# Fitting a nanobody to a bacterial GNAT family acetyltransferase

The surface that this nanobody covers on its target, a bacterial GNAT family acetyltransferase, consists mainly of β-strands, bordered by helical and loop residues. It mixes aliphatic side chains with polar and charged ones.

Target sequence: MYIVDHETANKRFLIRDNGAIAAEMTYVPSSPELYIVDHTLVDNAYRGQGLGDKLFKAMVEYARENGIKIIPLCPFAKGRFEHYSEDADVLNK

Starting nanobody sequence: QLQLVESGGGLVQAGGSMRLSCAASRNINDHVLGWHRQAPGKQRELVAKIIFGATYEADSVKGRFTISRDNTKNTVYLQMNSLKVEDTAVYYCAARDVDTGEPYWGQGTQVTVSS

Backbone model:
Amino acid sequence: MYIVDHETANKRFLIRDNGAIAAEMTYVPSSPELYIVDHTLVDNAYRGQGLGDKLFKAMVEYARENGIKIIPLCPFAKGRFEHYSEDADVLNK
Amino acid sequence: QLQLVESGGGLVQAGGSMRLSCAASRNINDHVLGWHRQAPGKQRELVAKIIFGATYEADSVKGRFTISRDNTKNTVYLQMNSLKVEDTAVYYCAARDVDTGEPYWGQGTQVTVSS
């Protein structure tokens, strides 16, 4: 079972497996209410298990709870907002 | 294809200041730009990054280091103030193409902070 950890100090959401980073999604705060998601990486050994989607959903839930809008600069996050239309409430227009 | 060249490193006394520069061989407006460092016997770590006008500095350097860019010169800077001995490392400039994720690295510049 994979747990998403939000390392606020490191500006990333990540999943570890036995101490190794299996996946991460990083961002840069443009303001307290506007985050640019700039990179998503899933380690090759962990692909095909939906880890990118777990990171995306954790980010969206955090943004929703904290009044933050997302600029999805990285292609993965951009594609997920296109796929999950229900998350458009946190998409920066 | 994209070349990054760091400059400005050297020896500095603790408490001093230093500014690193990184010149890119072409336009980097569509890249996430950053500085990483690697101290002896340690893994390379992110120090700061910038995309457009948004910046991030690692907690270990927050308030002391500032990343900035000059788009007219295709150059990114790291202003380092209140330097500590633990800041001693090789500093690497990095760029990542936002669309492809392709990373580019400079050769590194040594920063040595003496007590």

Numbering is sequential along each chain and follows no antibody scheme. The target's V28, I36 and L73 form a hydrophobic patch, covered chiefly by the binder's CDR2 loop, while its N10, K11, D38 and H39 offer polar partners. All structures and binding changes here are computational predictions, not experimental observations.

Each variant is built on and compared with the template, the best design so far. Substitutions are carried forward only where stated.

## 1. V98Y

The binder's V98, in CDR3, rests against target L73. Once V98Y is made, the binder is predicted to grip the target about as tightly as the template does. Tyrosine keeps that contact, while binder I51 trades target L73 for D38. The larger ring appears to offer no net advantage.

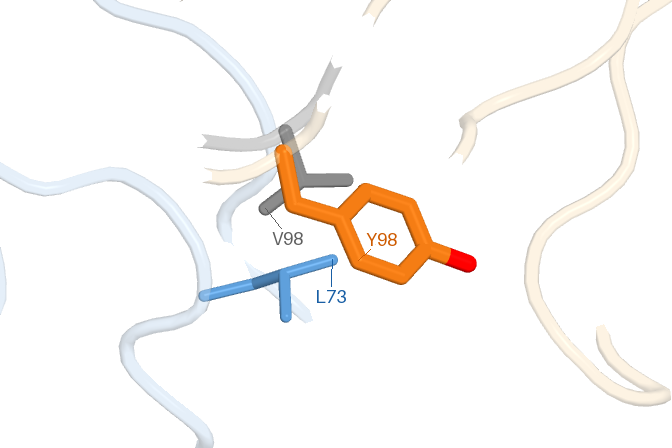
V98Y beside target L73, with the old side chain gray, the new one orange and the target blue. Here and below, any dashes link polar atoms that lie close in one sampled model; the text goes by what most predictions agree on, which may be fewer bonds.

## 2. K49M and T55D

In CDR2, binder K49 hydrogen-bonds to target T26, touches V28 and forms a salt bridge with D38; binder T55 grazes target V28 and P29. The variant is predicted to be strongly affinity-lowering, and cannot be placed reliably on the target. Removing a positive charge near an aspartate is a plausible cause, although the added acid may contribute.

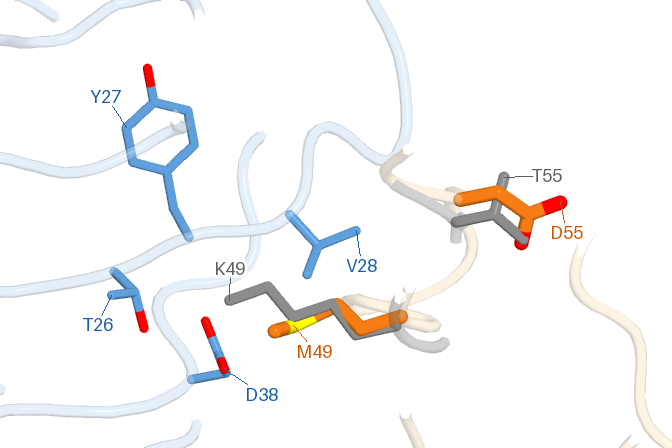
K49M and T55D laid onto the template's pose, with target T26, Y27, V28 and D38.

## 3. Y56R and D99L

Binder Y56, in CDR2, hydrogen-bonds to the backbone of target A9 and lies against N10 and K11; binder D99, in CDR3, skims target P75. For this variant, predicted affinity falls sharply, and the binding geometry is uncertain. Arginine might repel target K11, but its effect cannot be separated from that of the leucine.

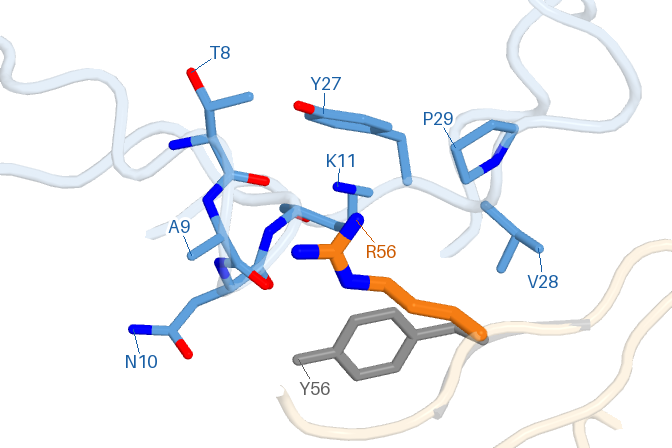
Y56R laid onto the template's pose, near target A9, N10, K11 and V28.

## 4. A54G and Y56T

Binder A54, in CDR2, sits against target V28 and S30, and binder Y56 meets target A9, N10 and K11. With both substitutions, the binder is expected to hold the target more loosely than the template does. No dependable arrangement emerges. Both side chains shrink, so lost packing may be responsible, as may the flexibility of glycine.

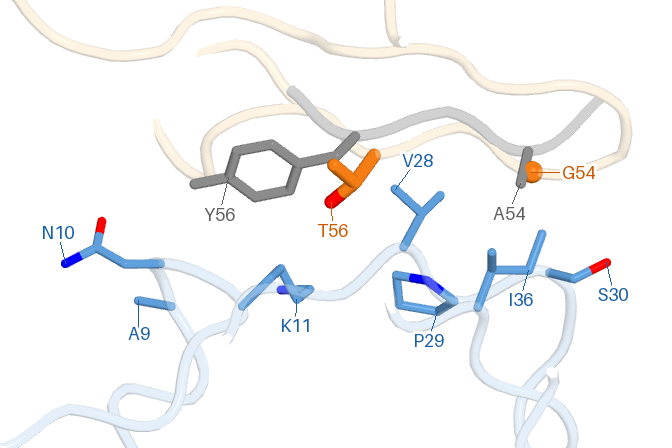
A54G and Y56T with target A9, N10, K11, V28 and S30.

## 5. E57Y

Binder E57, in CDR2, has no lasting contact with the target. E57Y is modelled as affinity-lowering, and the binder's position becomes unclear. The contacts do not explain this result.

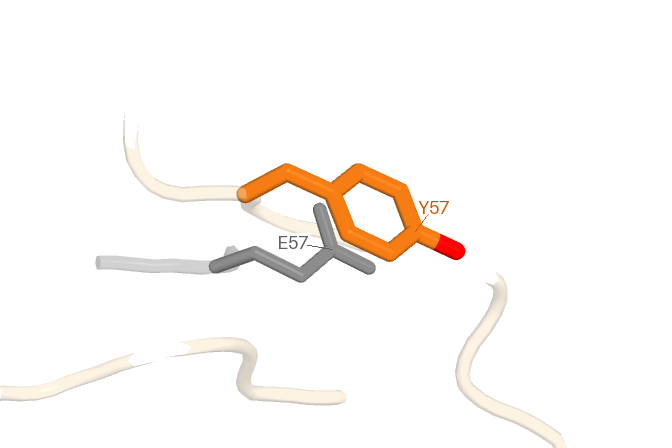
E57Y, with no target residue close enough to draw.

## 6. R96Q

Binder R96, in CDR3, leans on target H39. For R96Q, computed affinity falls far below that of the template, with no trustworthy placement. The arginine's length or charge may help seat CDR3 in this particular template, though the contacts cannot establish that.

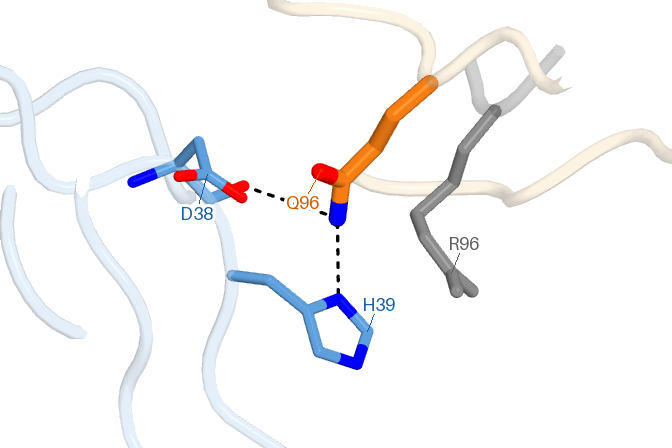
R96Q beside target D38 and H39.

## 7. Y56I

Binder Y56 bonds to the backbone of target A9 and touches N10 and K11. Once Y56I is made, the predicted grip is about as tight as the template's. Isoleucine loses the hydrogen bond and settles against target K11 and V28. The bond therefore seems dispensable, perhaps offset by the new nonpolar contact.

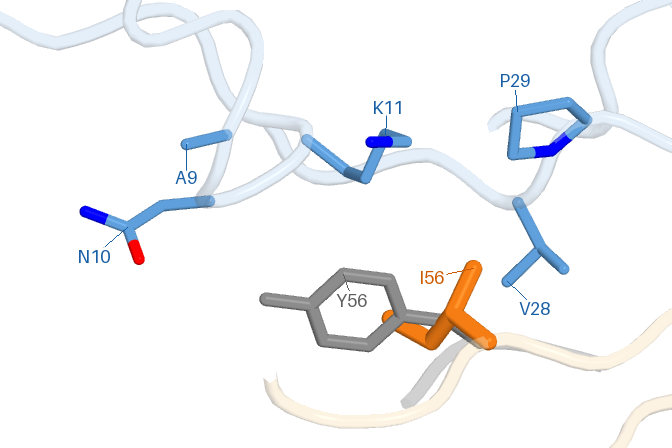
Y56I among target A9, N10, K11, V28 and P29.

## 8. V32I and D99L

Binder V32, in CDR1, only brushes target D38, as binder D99 does target P75. The pair is predicted to be strongly affinity-lowering, and the complex is poorly defined. Extra hydrocarbon beside the target's carboxylate could be unfavorable. D99L, shared with variant 3, is also suspect, but neither variant isolates it.

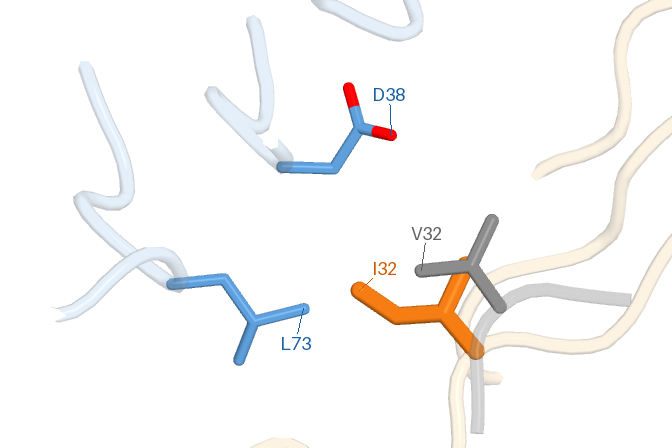
V32I near target D38 and L73.

## 9. F52L and Y56A

Binder F52, in CDR2, contacts target L73, and binder Y56 lies along target A9, N10 and K11. Predicted affinity rises, and this variant becomes the template.

Binder L52 reaches both I36 and L73 of the target, while binder A56 merely grazes target K11, V28 and P29. Binder V32 now presses against target D38, and binder K49 moves its hydrogen bond from target T26 to the backbone of Y27. Replacing the rings may let CDR2 sit better on the strands, but neither substitution can be credited alone.

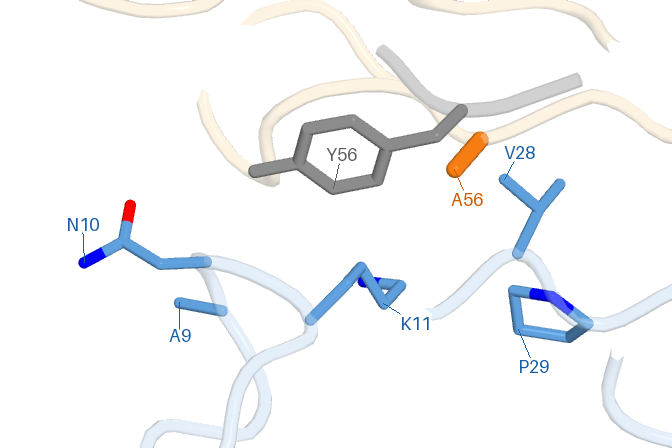
Y56A with target A9, N10, K11, V28 and P29.

## 10. I51P and T55H

Binder I51, in CDR2, covers target V28, I36 and L73; binder T55 lightly touches target V28 and P29. With these substitutions, the binder is expected to grip far more loosely, and its orientation is unresolved. Proline restricts the backbone and may distort this central segment, although the bulkier histidine could also interfere.

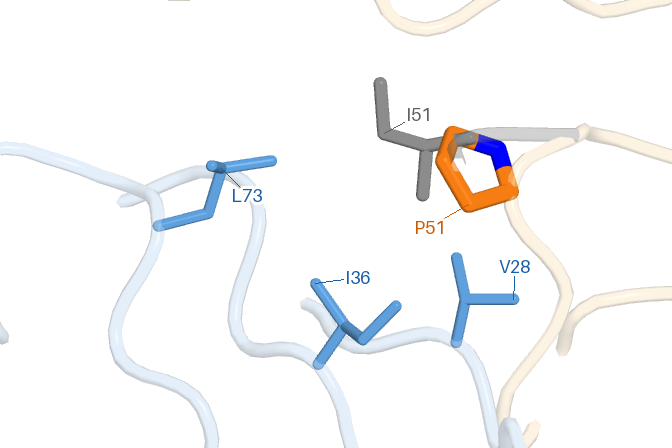
I51P laid onto the template's pose, with target V28, I36 and L73.

## 11. I51M and V98F

Binder I51 spans the hydrophobic patch, where binder V98 also meets target L73. The variant is computed to be strongly affinity-lowering, with no clear binding mode. Since the earlier template tolerates tyrosine at position 98, suspicion leans toward the longer methionine, without proof.

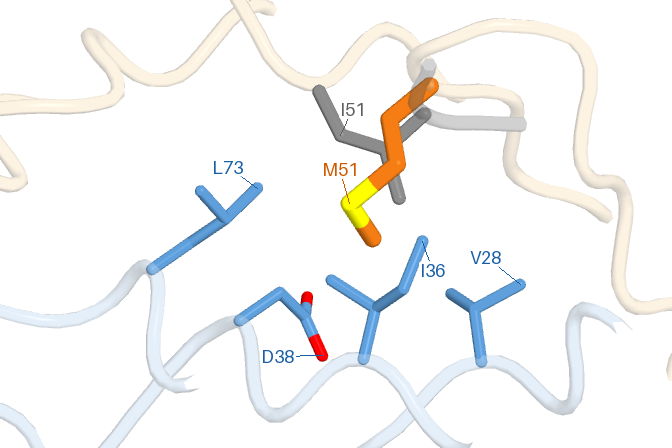
I51M with target V28, I36, D38 and L73.

## 12. V32T

Binder V32 lies against target D38. For V32T, predicted affinity rises, and the substitution joins the template. Threonine keeps the contact and adds a hydrogen bond to target D38, while binder K49 loses its salt bridge to that residue. Threonine resembles valine in shape but swaps a methyl for a hydroxyl, which probably gives the aspartate a polar partner without crowding it.

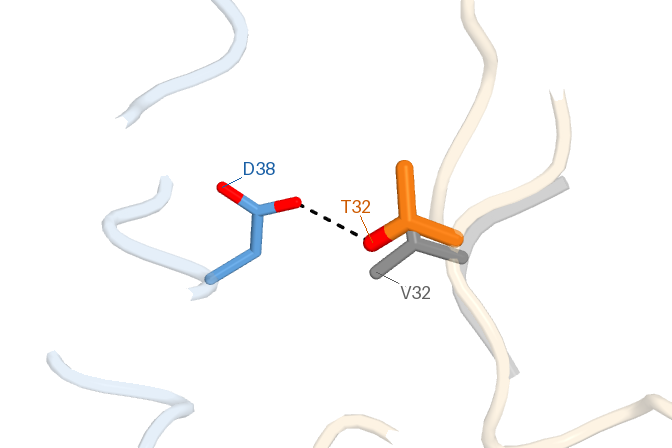
V32T beside target D38.

## 13. R96Q and D99Q

Binder R96 contacts target H39, and binder D99 just reaches target P75. Once both become glutamine, the modelled grip is about as tight as the template's. Binder Q96 touches and hydrogen-bonds to target H39, while binder Q99 skims target L73 and P75.

The contrast with variant 6 suggests that the cost of R96Q depends on context. Either the altered template or D99Q could account for the difference.

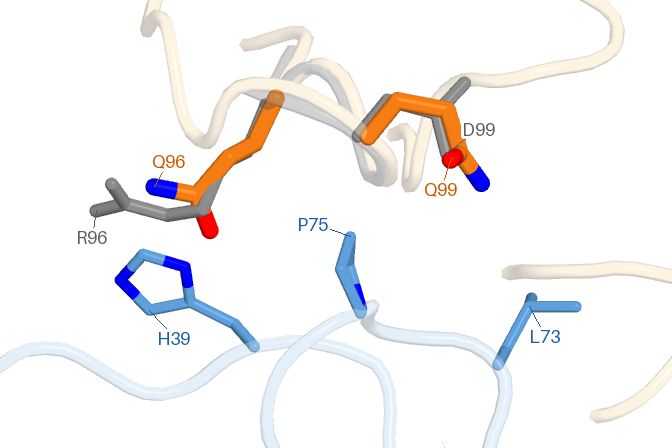
R96Q and D99Q with target H39, L73 and P75.

## 14. T32Y and A56W

Binder T32 hydrogen-bonds to target D38, and in this template binder A56 rests on target K11. The variant is predicted to be strongly affinity-lowering, and its contacts cannot be assigned reliably. The large rings may crowd the interface, and tyrosine is unlikely to put its hydroxyl where threonine does.

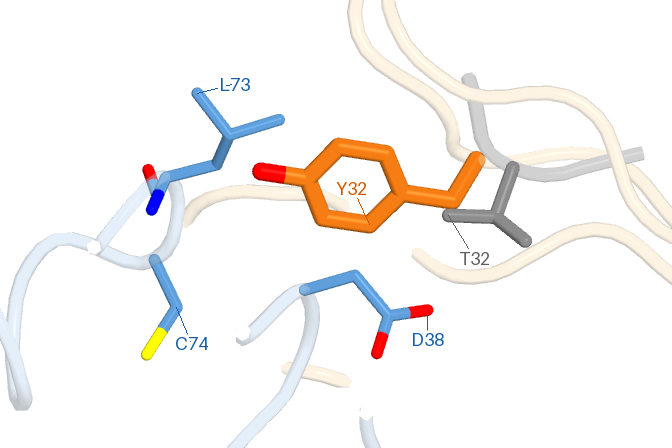
T32Y near target D38, L73 and C74.

## 15. A54K and A56Y

Binder A54 touches target V28 and S30, and binder A56 touches target K11. Computed affinity falls steeply, without a well-defined complex. A long, charged lysine may fit poorly against target V28. The starting design accommodates tyrosine at position 56, although the present template need not.

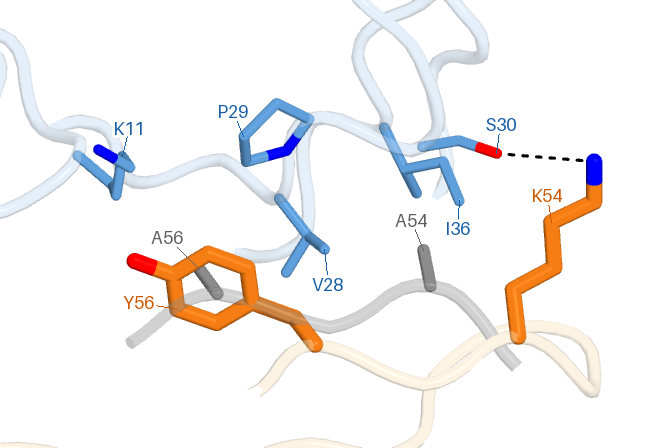
A54K and A56Y with target K11, V28, P29, S30 and I36.

## 16. I51V and G53D

Binder I51 contacts target V28, I36 and L73, while binder G53, also in CDR2, has no consistent partner. With both substitutions, the binder is predicted to grip more tightly, and both are carried forward.

Binder V51 retains target V28 and I36 and exchanges L73 for D38. Binder D53 likewise makes no stable contact. The shorter valine may fit the strands better, but an indirect effect of aspartate on loop shape or charge is also possible.

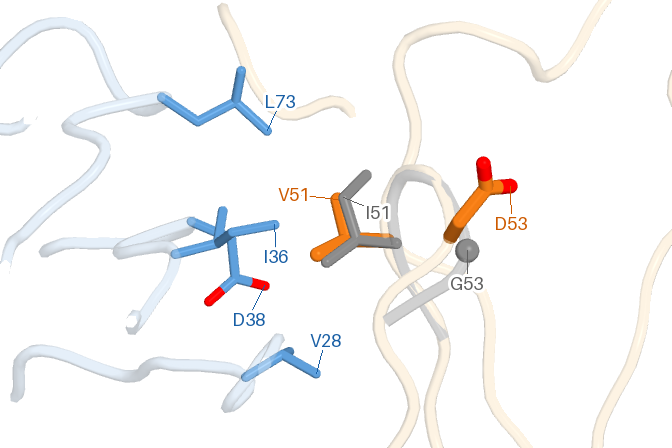
I51V and G53D with target V28, I36, D38 and L73.

## 17. V51L and T55S

Binder V51 sits against target V28, I36 and D38, and binder T55 brushes target V28 and P29. The variant is modelled as affinity-lowering. Both new residues keep those partners, but binder L52 loses target I36 and L73. Binder L46 and A56 gain contacts with target N10 and P29, respectively. The substitutions may shift CDR2, giving up more on the hydrophobic patch than is gained elsewhere.

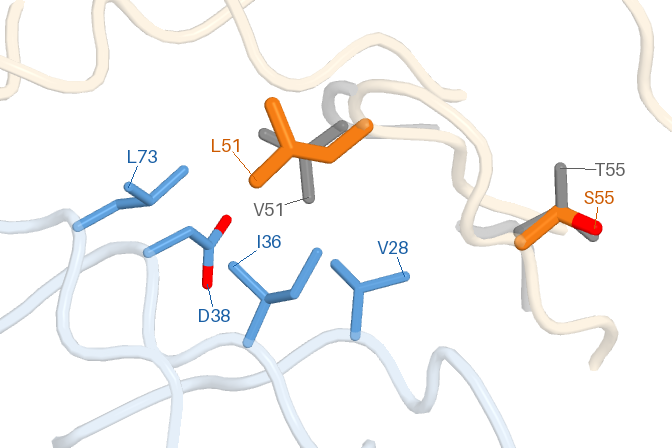
V51L and T55S with target V28, I36, D38 and L73.

## 18. K49E

Binder K49 now lies against target K11 and V28 and hydrogen-bonds to the backbone of Y27. For K49E, predicted affinity falls sharply, and no credible placement results. Glutamate's side chain cannot donate that hydrogen bond, and its negative charge may be repelled by target D38.

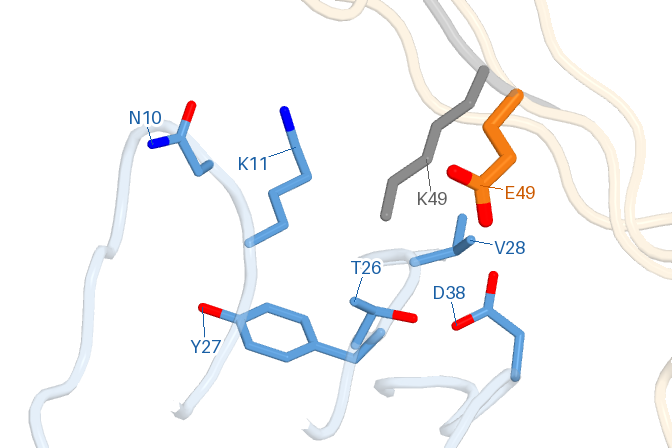
K49E among target K11, T26, Y27, V28 and D38.

## 19. T32S and A56G

Binder T32 touches and hydrogen-bonds to target D38, while binder A56 meets target K11. Once these substitutions are made, the binder is expected to grip far more loosely than the template does.

Serine preserves both interactions with target D38, whereas glycine only skims target K11 and V28. Binder L46 gains target N10, and binder K49 regains its salt bridge with target D38. These contacts hardly explain so large a loss; the missing methyl groups or a more flexible backbone may matter.

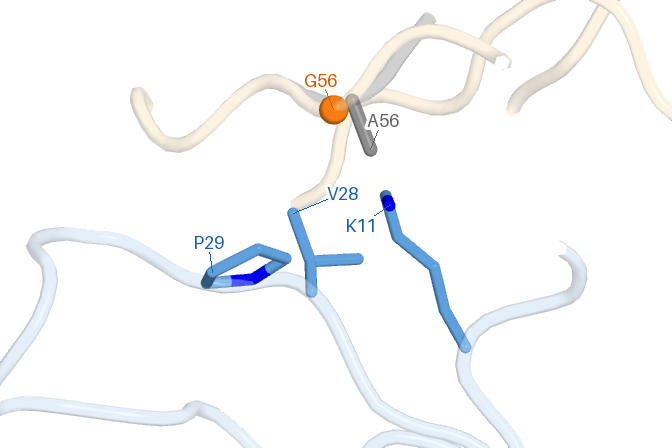
A56G with target K11, V28 and P29.

## The final design

Variant 16 is the best overall. It carries V32T, I51V, F52L, G53D and Y56A, has a confidently modelled interface, and is predicted to bind far better than the starting nanobody.

Final sequence: QLQLVESGGGLVQAGGSMRLSCAASRNINDHTLGWHRQAPGKQRELVAKIVLDATAEADSVKGRFTISRDNTKNTVYLQMNSLKVEDTAVYYCAARDVDTGEPYWGQGTQVTVSS

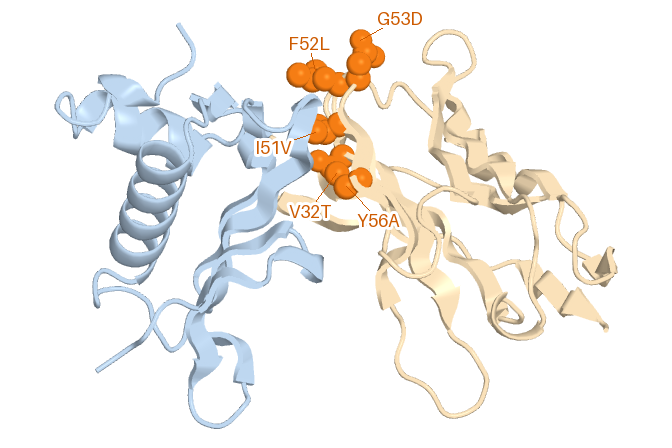
The final complex, with the target pale blue, the binder pale orange and side chains that differ from the start as orange spheres.

## What this target wants from a binder

The predictions favor compact aliphatic side chains over the target's V28, I36 and L73: valine at binder position 51, leucine at 52 and alanine at 54, supported by V98. Alanine at binder position 56 suffices against target K11. Much of this evidence comes from paired substitutions, so it supports the combination more firmly than any one member.

They also favor well-placed hydrogen-bond donors: binder T32 for target D38, the only gain traced to a single substitution, and binder K49 for the backbone of target Y27. Binder R96 covers target H39, with glutamine an adequate replacement in only one of the two settings tried.

The predictions discourage removing or reversing the charge at binder position 49. Less directly, they argue against proline, methionine or leucine at 51, extra bulk at 32 or 54, glycine at 54 or 56, and leucine at 99. On this surface, close fit appears to count for more than side-chain size.